Scientist: The target is the head-to-tail stopper from Corynebacterium.

Target sequence: MSLSPFVQYPVQRIRRFKDGTDSLGNDRFTETTETVYVAGWGAPPGDEPKLAGHDRRTVRVEMYAPVGSFQHKDAVVLPGSAERLEVLGEPGNYEHNPFGWSPGLAVVNLGGIE

Starting minibinder: SNAEYAKYKRIFSNILSFALVNAKQRIKAAKKAGDAKALAKATSELKLVLKRMKQFEEKMIEYARNQ

Co-folded model of the target and the binder:
């Protein structure tokens, strides 16, 4: 992979798409898994739980990823773990910042599937 | 506000830290493999990361002066 030095770590993105309806009118979904390169991830800040999304679920991981590469309802598998994490809420946008440079990255909040 | 600035500062610090670690790891791996192309690329990437770290530090100093 020959990307920016700020987008270097592979993770798996698992995404569902509605691809039709069956003969009974039920939604039919296809699940796809793709490798997406991200800037990194780590624990949320502070001693207090960070909450995200309408359900106010606990954020276990903050992931730094290219803007538009993840959306809520996506699942993520990080290297070294088989656990599916879920994207909580909308990724945060830091395009307008005081440092005179935008890395084109968003903060993606990840929680355990409960 | 000060809380928003602290959040931006933390986020950019994390991004730069991840990039720095990765560039150093790639240099080490390229040297071990004897891969001159990979070494040149990783060295160039490290230089860019260091430039952005310096820019980040300069902007933090500028912000502190304007408080």
């Amino acid at each position: 992979m020959s990307l920016s030095p700020f987008v270097q770590y592979p993770v798996q993105r698992i995404r569902r798409f509605k691809d039709g309806t069956d003969s009974l009118g039920n939604d039919r979904f296809t699940e796809t898994t793709e490798t997406v390169y991200v800037a990194g991830w780590g624990a949320p800040p502070g001693d207090e739980p960070k909450l995200a999304g309408h359900d106010r679920r606990t954020v276990r991981v903050e992931m730094y990823a290219p803007v538009g590469s993840f959306q809520h309802k996506d699942a993520v598998v990080l290297p070294g773990s088989a656990e599916r994490l879920e994207v909580l809420g909308e990724p945060g946008n830091y395009e307008h910042n005081p440092f005179g440079w935008s890395p084109g990255l968003a903060v993606v909040n990840l929680g355990g599937i409960e | 506000s000060n809380a928003e600035y602290a959040k931006y500062k933390r986020i950019f610090s994390n991004i730069l830290s991840f990039a720095l670690v990765n560039a150093k790891q790639r240099i080490k791996a390229a040297k071990k493999a004897g891969d001159a192309k990979a070494l040149a690329k990783a060295t160039s990437e490290l230089k860019l990361v260091l430039k952005r770290m310096k820019q980040f530090e300069e902007k933090m100093i500028e912000y502190a002066r304007n408080q």

All structures and outcomes here are computed predictions, untested by experiment.

What does K7W do in the binder's first helix?

Colleague: It underperforms the starting design in silico. Lys7 both packs against target Tyr94 and hydrogen-bonds to it. Tryptophan keeps only the packing, which suggests that a larger surface cannot replace the bond. The start remains our reference.

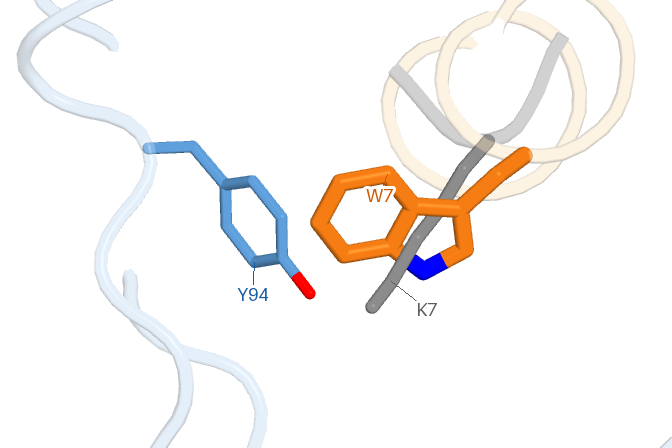
K7W beside target Tyr94, with the old side chain gray, the new one orange and target residues blue. Only one of the repeated predictions is pictured each time, with dashes for its possible hydrogen bonds; the description keeps to bonds found in a majority of the models.

Scientist: And N22G, further along that helix?

Colleague: Predicted binding is about the same. Asn22 hydrogen-bonds to target Gln8 and rests against Gln8 and Tyr9. Glycine loses those contacts but forms a backbone hydrogen bond to Tyr9, which may compensate. The reference keeps asparagine.

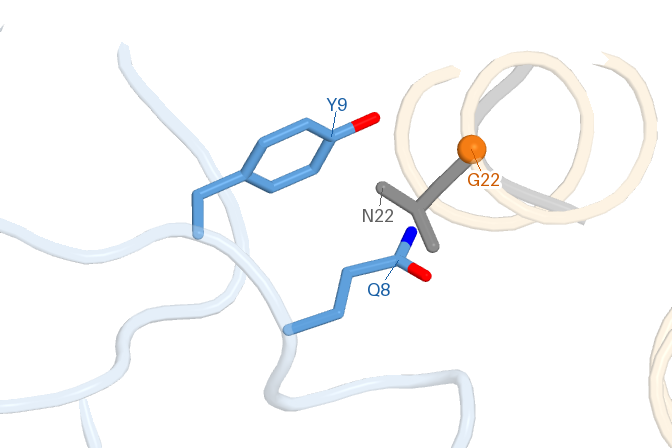
N22G with target Gln8 and Tyr9.

Scientist: How does I15D fare?

Colleague: It is predicted to destabilize the complex severely. Ile15, in the middle of the first helix, lies against target Tyr64 and Leu105. With aspartate, the binder cannot be placed reliably, probably because burying a charge on that hydrophobic patch costs too much.

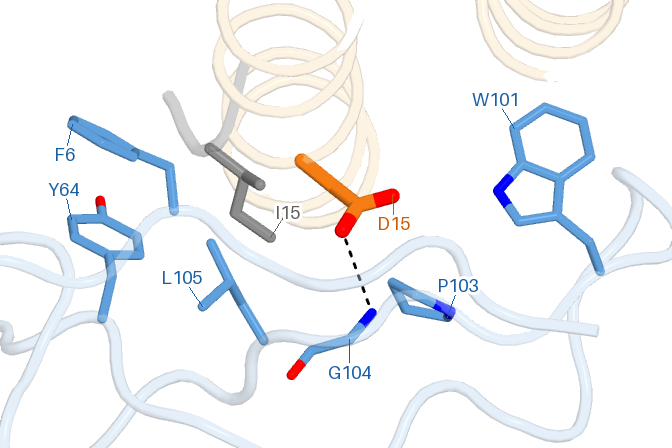
I15D among target Phe6, Tyr64, Trp101, Pro103 and Leu105.

Scientist: What about R10M?

Colleague: This mutant is predicted to bind worse. Both side chains reach from the first helix to target Pro45, but only arginine forms a salt bridge with target Glu62. Losing it seems to outweigh both removing a like charge near target Lys50 and gaining hydrogen bonds at binder Asn22 and Arg26. Binder Ile11 and Phe18 also lose some packing.

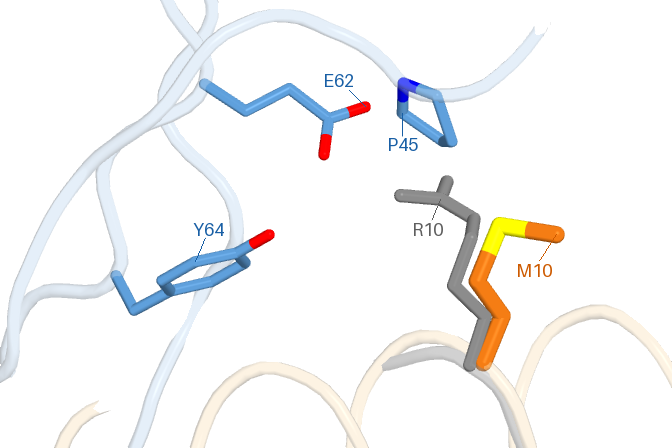
R10M near target Pro45, Glu62 and Tyr64.

Scientist: What happens with V21E?

Colleague: It ties with the reference in silico and is not kept. Valine and glutamate each only graze target Tyr9, so this first-helix position appears peripheral enough to tolerate a charge.

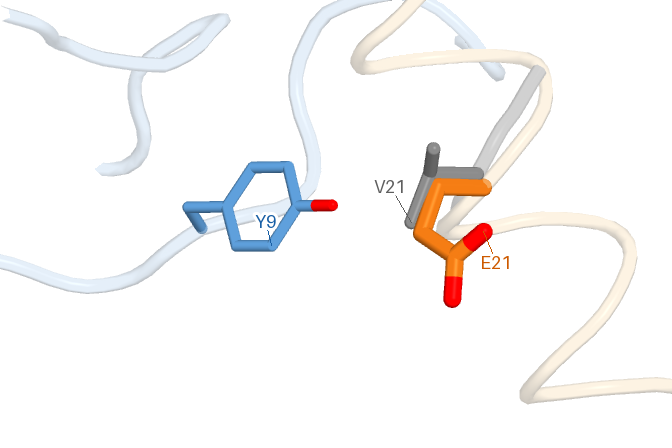
V21E beside target Tyr9.

Scientist: And E45D, in the second helix?

Colleague: It outperforms the start in silico and becomes the reference. Aspartate keeps the charge and the contact with target Pro5, with one less methylene. Elsewhere, binder Arg26 gains a hydrogen bond to target Gln8, and binder Lys41 gains one to the backbone of target Leu3. The shorter side chain may let the target's N-terminal stretch settle against the binder.

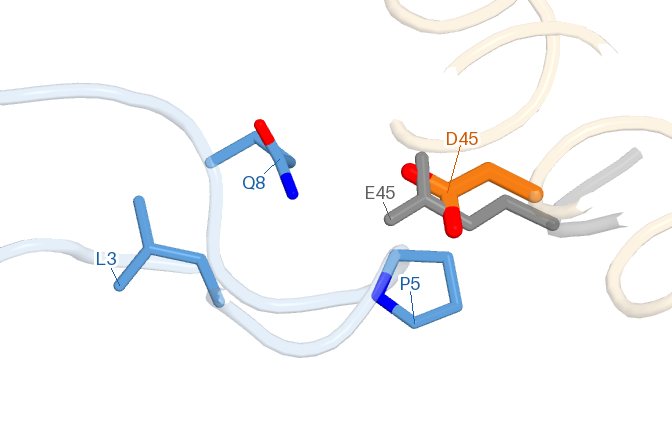
E45D with target Leu3, Pro5 and Gln8.

Scientist: What does D45L do at that same position?

Colleague: It is predicted to destabilize the complex, so Asp45 stays. Leucine meets target Phe6 instead of Pro5, while binder Leu16 loses its own contact with Phe6. Binder Phe18 loses its backbone hydrogen bond to target Tyr9, and binder Arg26 its packing against target Gln8. The new hydrophobic contact seems to come at the expense of existing ones.

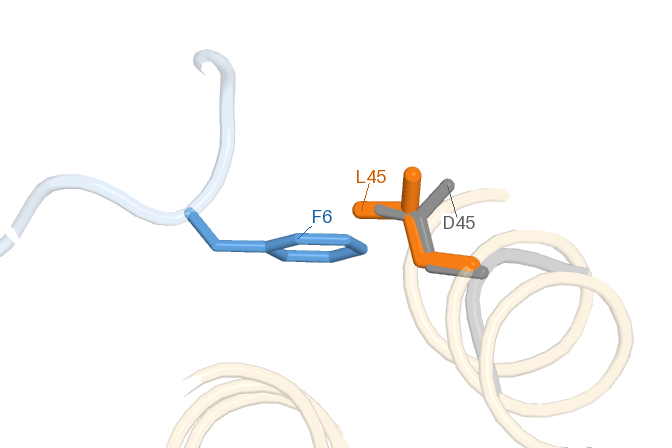
D45L near target Phe6, with the old binder laid onto the new pose.

Scientist: How about K41T, also in the second helix?

Colleague: The prediction hardly moves, and the reference stands. Lys41 touches target Ser2 and bonds to the Leu3 backbone, whereas threonine makes no lasting contact. That lysine bond alone is therefore unlikely to explain the gain from E45D.

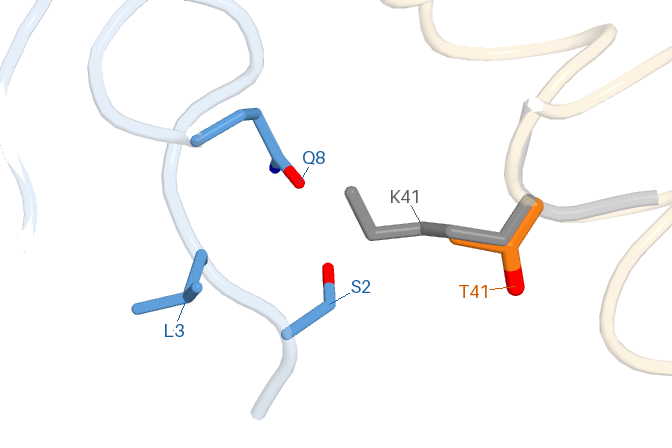
K41T with target Ser2, Leu3 and Gln8.

Scientist: Back in the first helix, what of V21I?

Colleague: It comes out level in silico. Isoleucine adds a carbon but, like valine, merely brushes target Tyr9, so the extra hydrophobic surface apparently goes unused.

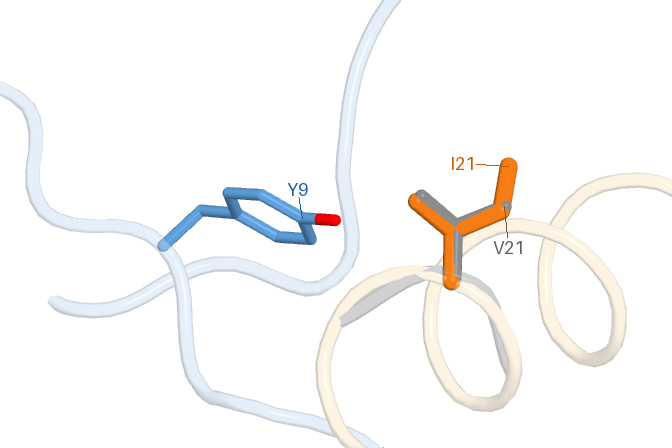
V21I beside target Tyr9.

Scientist: And V21E, now that Asp45 is present?

Colleague: Again, predicted binding is essentially unchanged. Glutamate skims target Tyr9 just as valine does, with no new partner for its charge. Val21 stays.

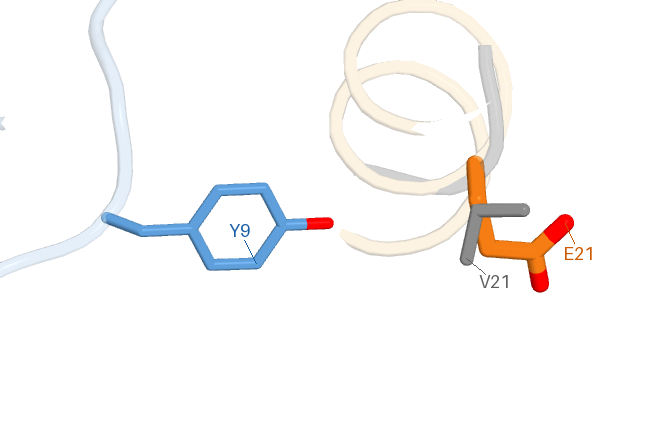
V21E next to target Tyr9.

Scientist: What does the charge reversal K41E do?

Colleague: It is neutral in silico and is not carried forward. Glutamate gives up the contacts with target Ser2 and Leu3. Binder Arg26 loses its hydrogen bond to target Gln8, while binder Asn22 gains a backbone bond to target Tyr9. These polar contacts seem exchangeable at little cost.

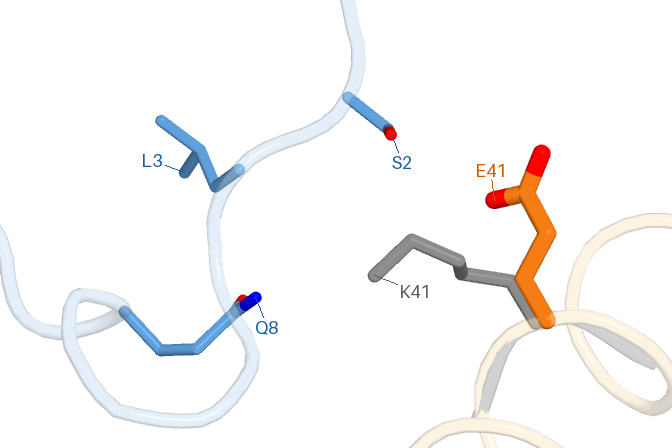
K41E with target Ser2, Leu3 and Gln8.

Scientist: How does L48F do in the second helix?

Colleague: It underperforms in silico. Leu48 sits against target Pro5, but phenylalanine contacts target Met1 and Phe6 instead. Binder Phe12, Ile15 and Asn22 pick up contacts, yet binder Leu16 loses target Phe6, and target Tyr9 loses both Asn22's packing and the backbone bond from binder Phe18. As with D45L, the change seems to disturb how the first helix sits.

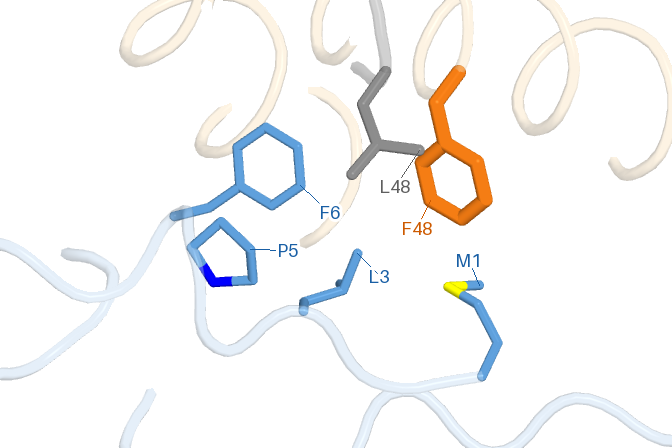
L48F among target Met1, Leu3, Pro5 and Phe6.

Scientist: And L48I?

Colleague: That mutation is predicted to stabilize the complex, and it joins E45D in the reference. Isoleucine retains leucine's contact with target Pro5 and adds Phe6. It is the same size but branches closer to the backbone, which may let it reach both without crowding its neighbours.

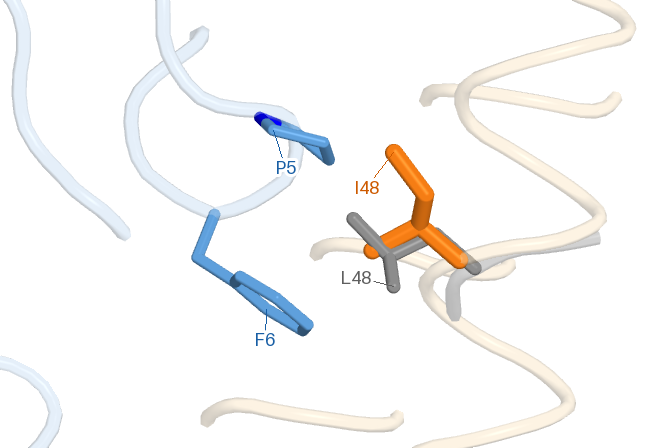
L48I with target Pro5 and Phe6.

Scientist: What comes of F18V, in the first helix?

Colleague: It is predicted to bind far worse. Phe18 covers target Ala39, Gly40, Trp41 and Tyr64, and its backbone bonds to target Tyr9. Valine only leans on Tyr9, and is probably too small to span those strands. The second helix's contacts shift too: Lys41 bonds to target Ser4 instead of Leu3, Arg52 gains target Met1, and Ile48 loses target Phe6.

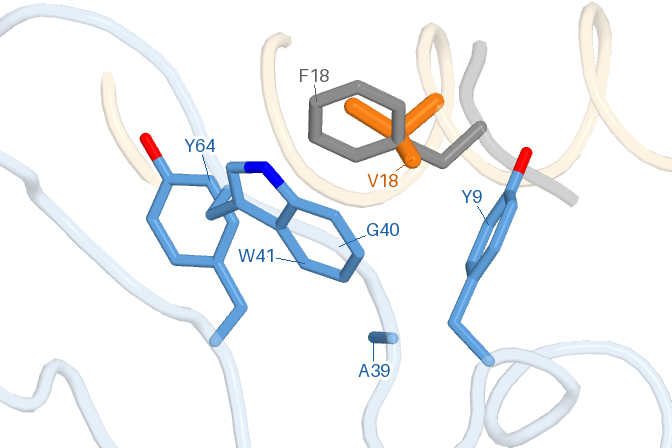
F18V among target Tyr9, Ala39, Gly40, Trp41 and Tyr64.

Scientist: What about K41E with Ile48 in place?

Colleague: There is no appreciable change in predicted binding, so lysine stays. The contacts with target Ser2 and Leu3 disappear again, and binder Arg26 stops packing against target Gln8. Position 41 evidently contributes little on either background.

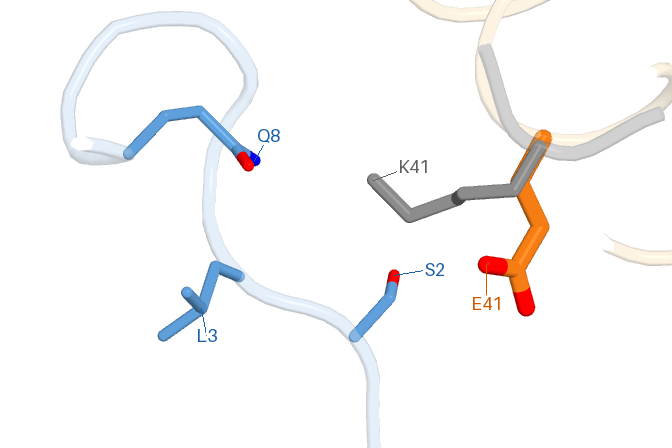
K41E near target Ser2, Leu3 and Gln8.

Scientist: And Y8M, early in the first helix?

Colleague: This mutant outperforms the reference in silico and replaces it. Tyr8 nestles against the target loop residues Tyr94, Asn97, Pro98 and Phe99, and bonds to the His96 backbone. Methionine keeps the packing without the bond. Binder Lys7 also stops packing against Tyr94, and binder Lys9 and Met60 against Phe99. A flexible side chain might suit this loop, but the contacts do not explain the gain.

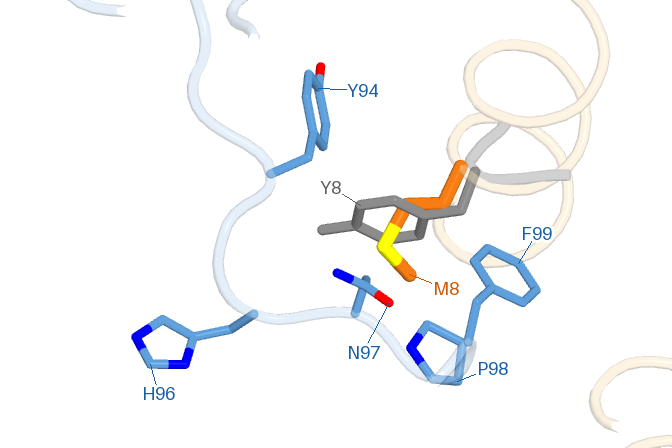
Y8M with target Tyr94, His96, Asn97, Pro98 and Phe99.

Scientist: How does N14R compare?

Colleague: It roughly matches the reference in silico and is not adopted. Asn14, in the first helix, packs against and hydrogen-bonds to target Tyr64. Arginine does both, adding a salt bridge with target Glu62 and a bond to the backbone of target Ala43. The cost of desolvating and ordering a long side chain may cancel those additions.

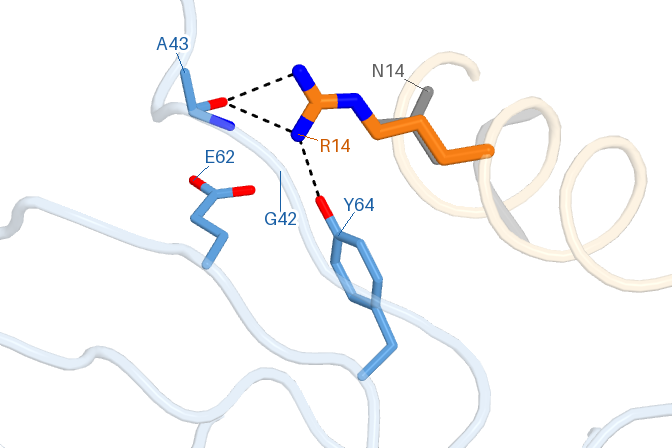
N14R with target Gly42, Ala43, Glu62 and Tyr64.

Scientist: Which design ranks highest overall?

Colleague: The one carrying Y8M+E45D+L48I. It is predicted to bind far better than the start, with a confidently modelled interface.

Its sequence: SNAEYAKMKRIFSNILSFALVNAKQRIKAAKKAGDAKALAKATSDLKIVLKRMKQFEEKMIEYARNQ

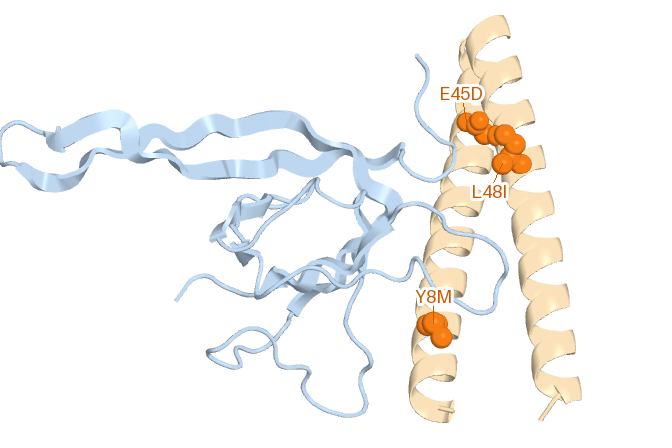
The whole final complex, with the target pale blue, the binder pale orange and side chains that differ from the start as orange spheres.

Scientist: So what does this target want from a binder?

Colleague: The predictions favor a hydrophobic centre on the first helix: a broad aromatic side chain at 18 over the target's strands, and a nonpolar one at 15 against target Tyr64 and Leu105. Around it, they favor binder Lys7 bonding to target Tyr94, binder Arg10 pairing with target Glu62, and methionine over tyrosine at 8 against the target's loop. On the second helix, they prefer a short acid at 45 and isoleucine at 48, by target Pro5 and Phe6.

Binder positions 14, 21, 22 and 41 tolerate the substitutions tried, and extra contacts need not improve predicted binding. Above all, avoid an acid at 15 or a small side chain at 18. Also avoid removing the polar interactions at 7 and 10, or placing side chains at 45 or 48 that abandon target Pro5 for Phe6.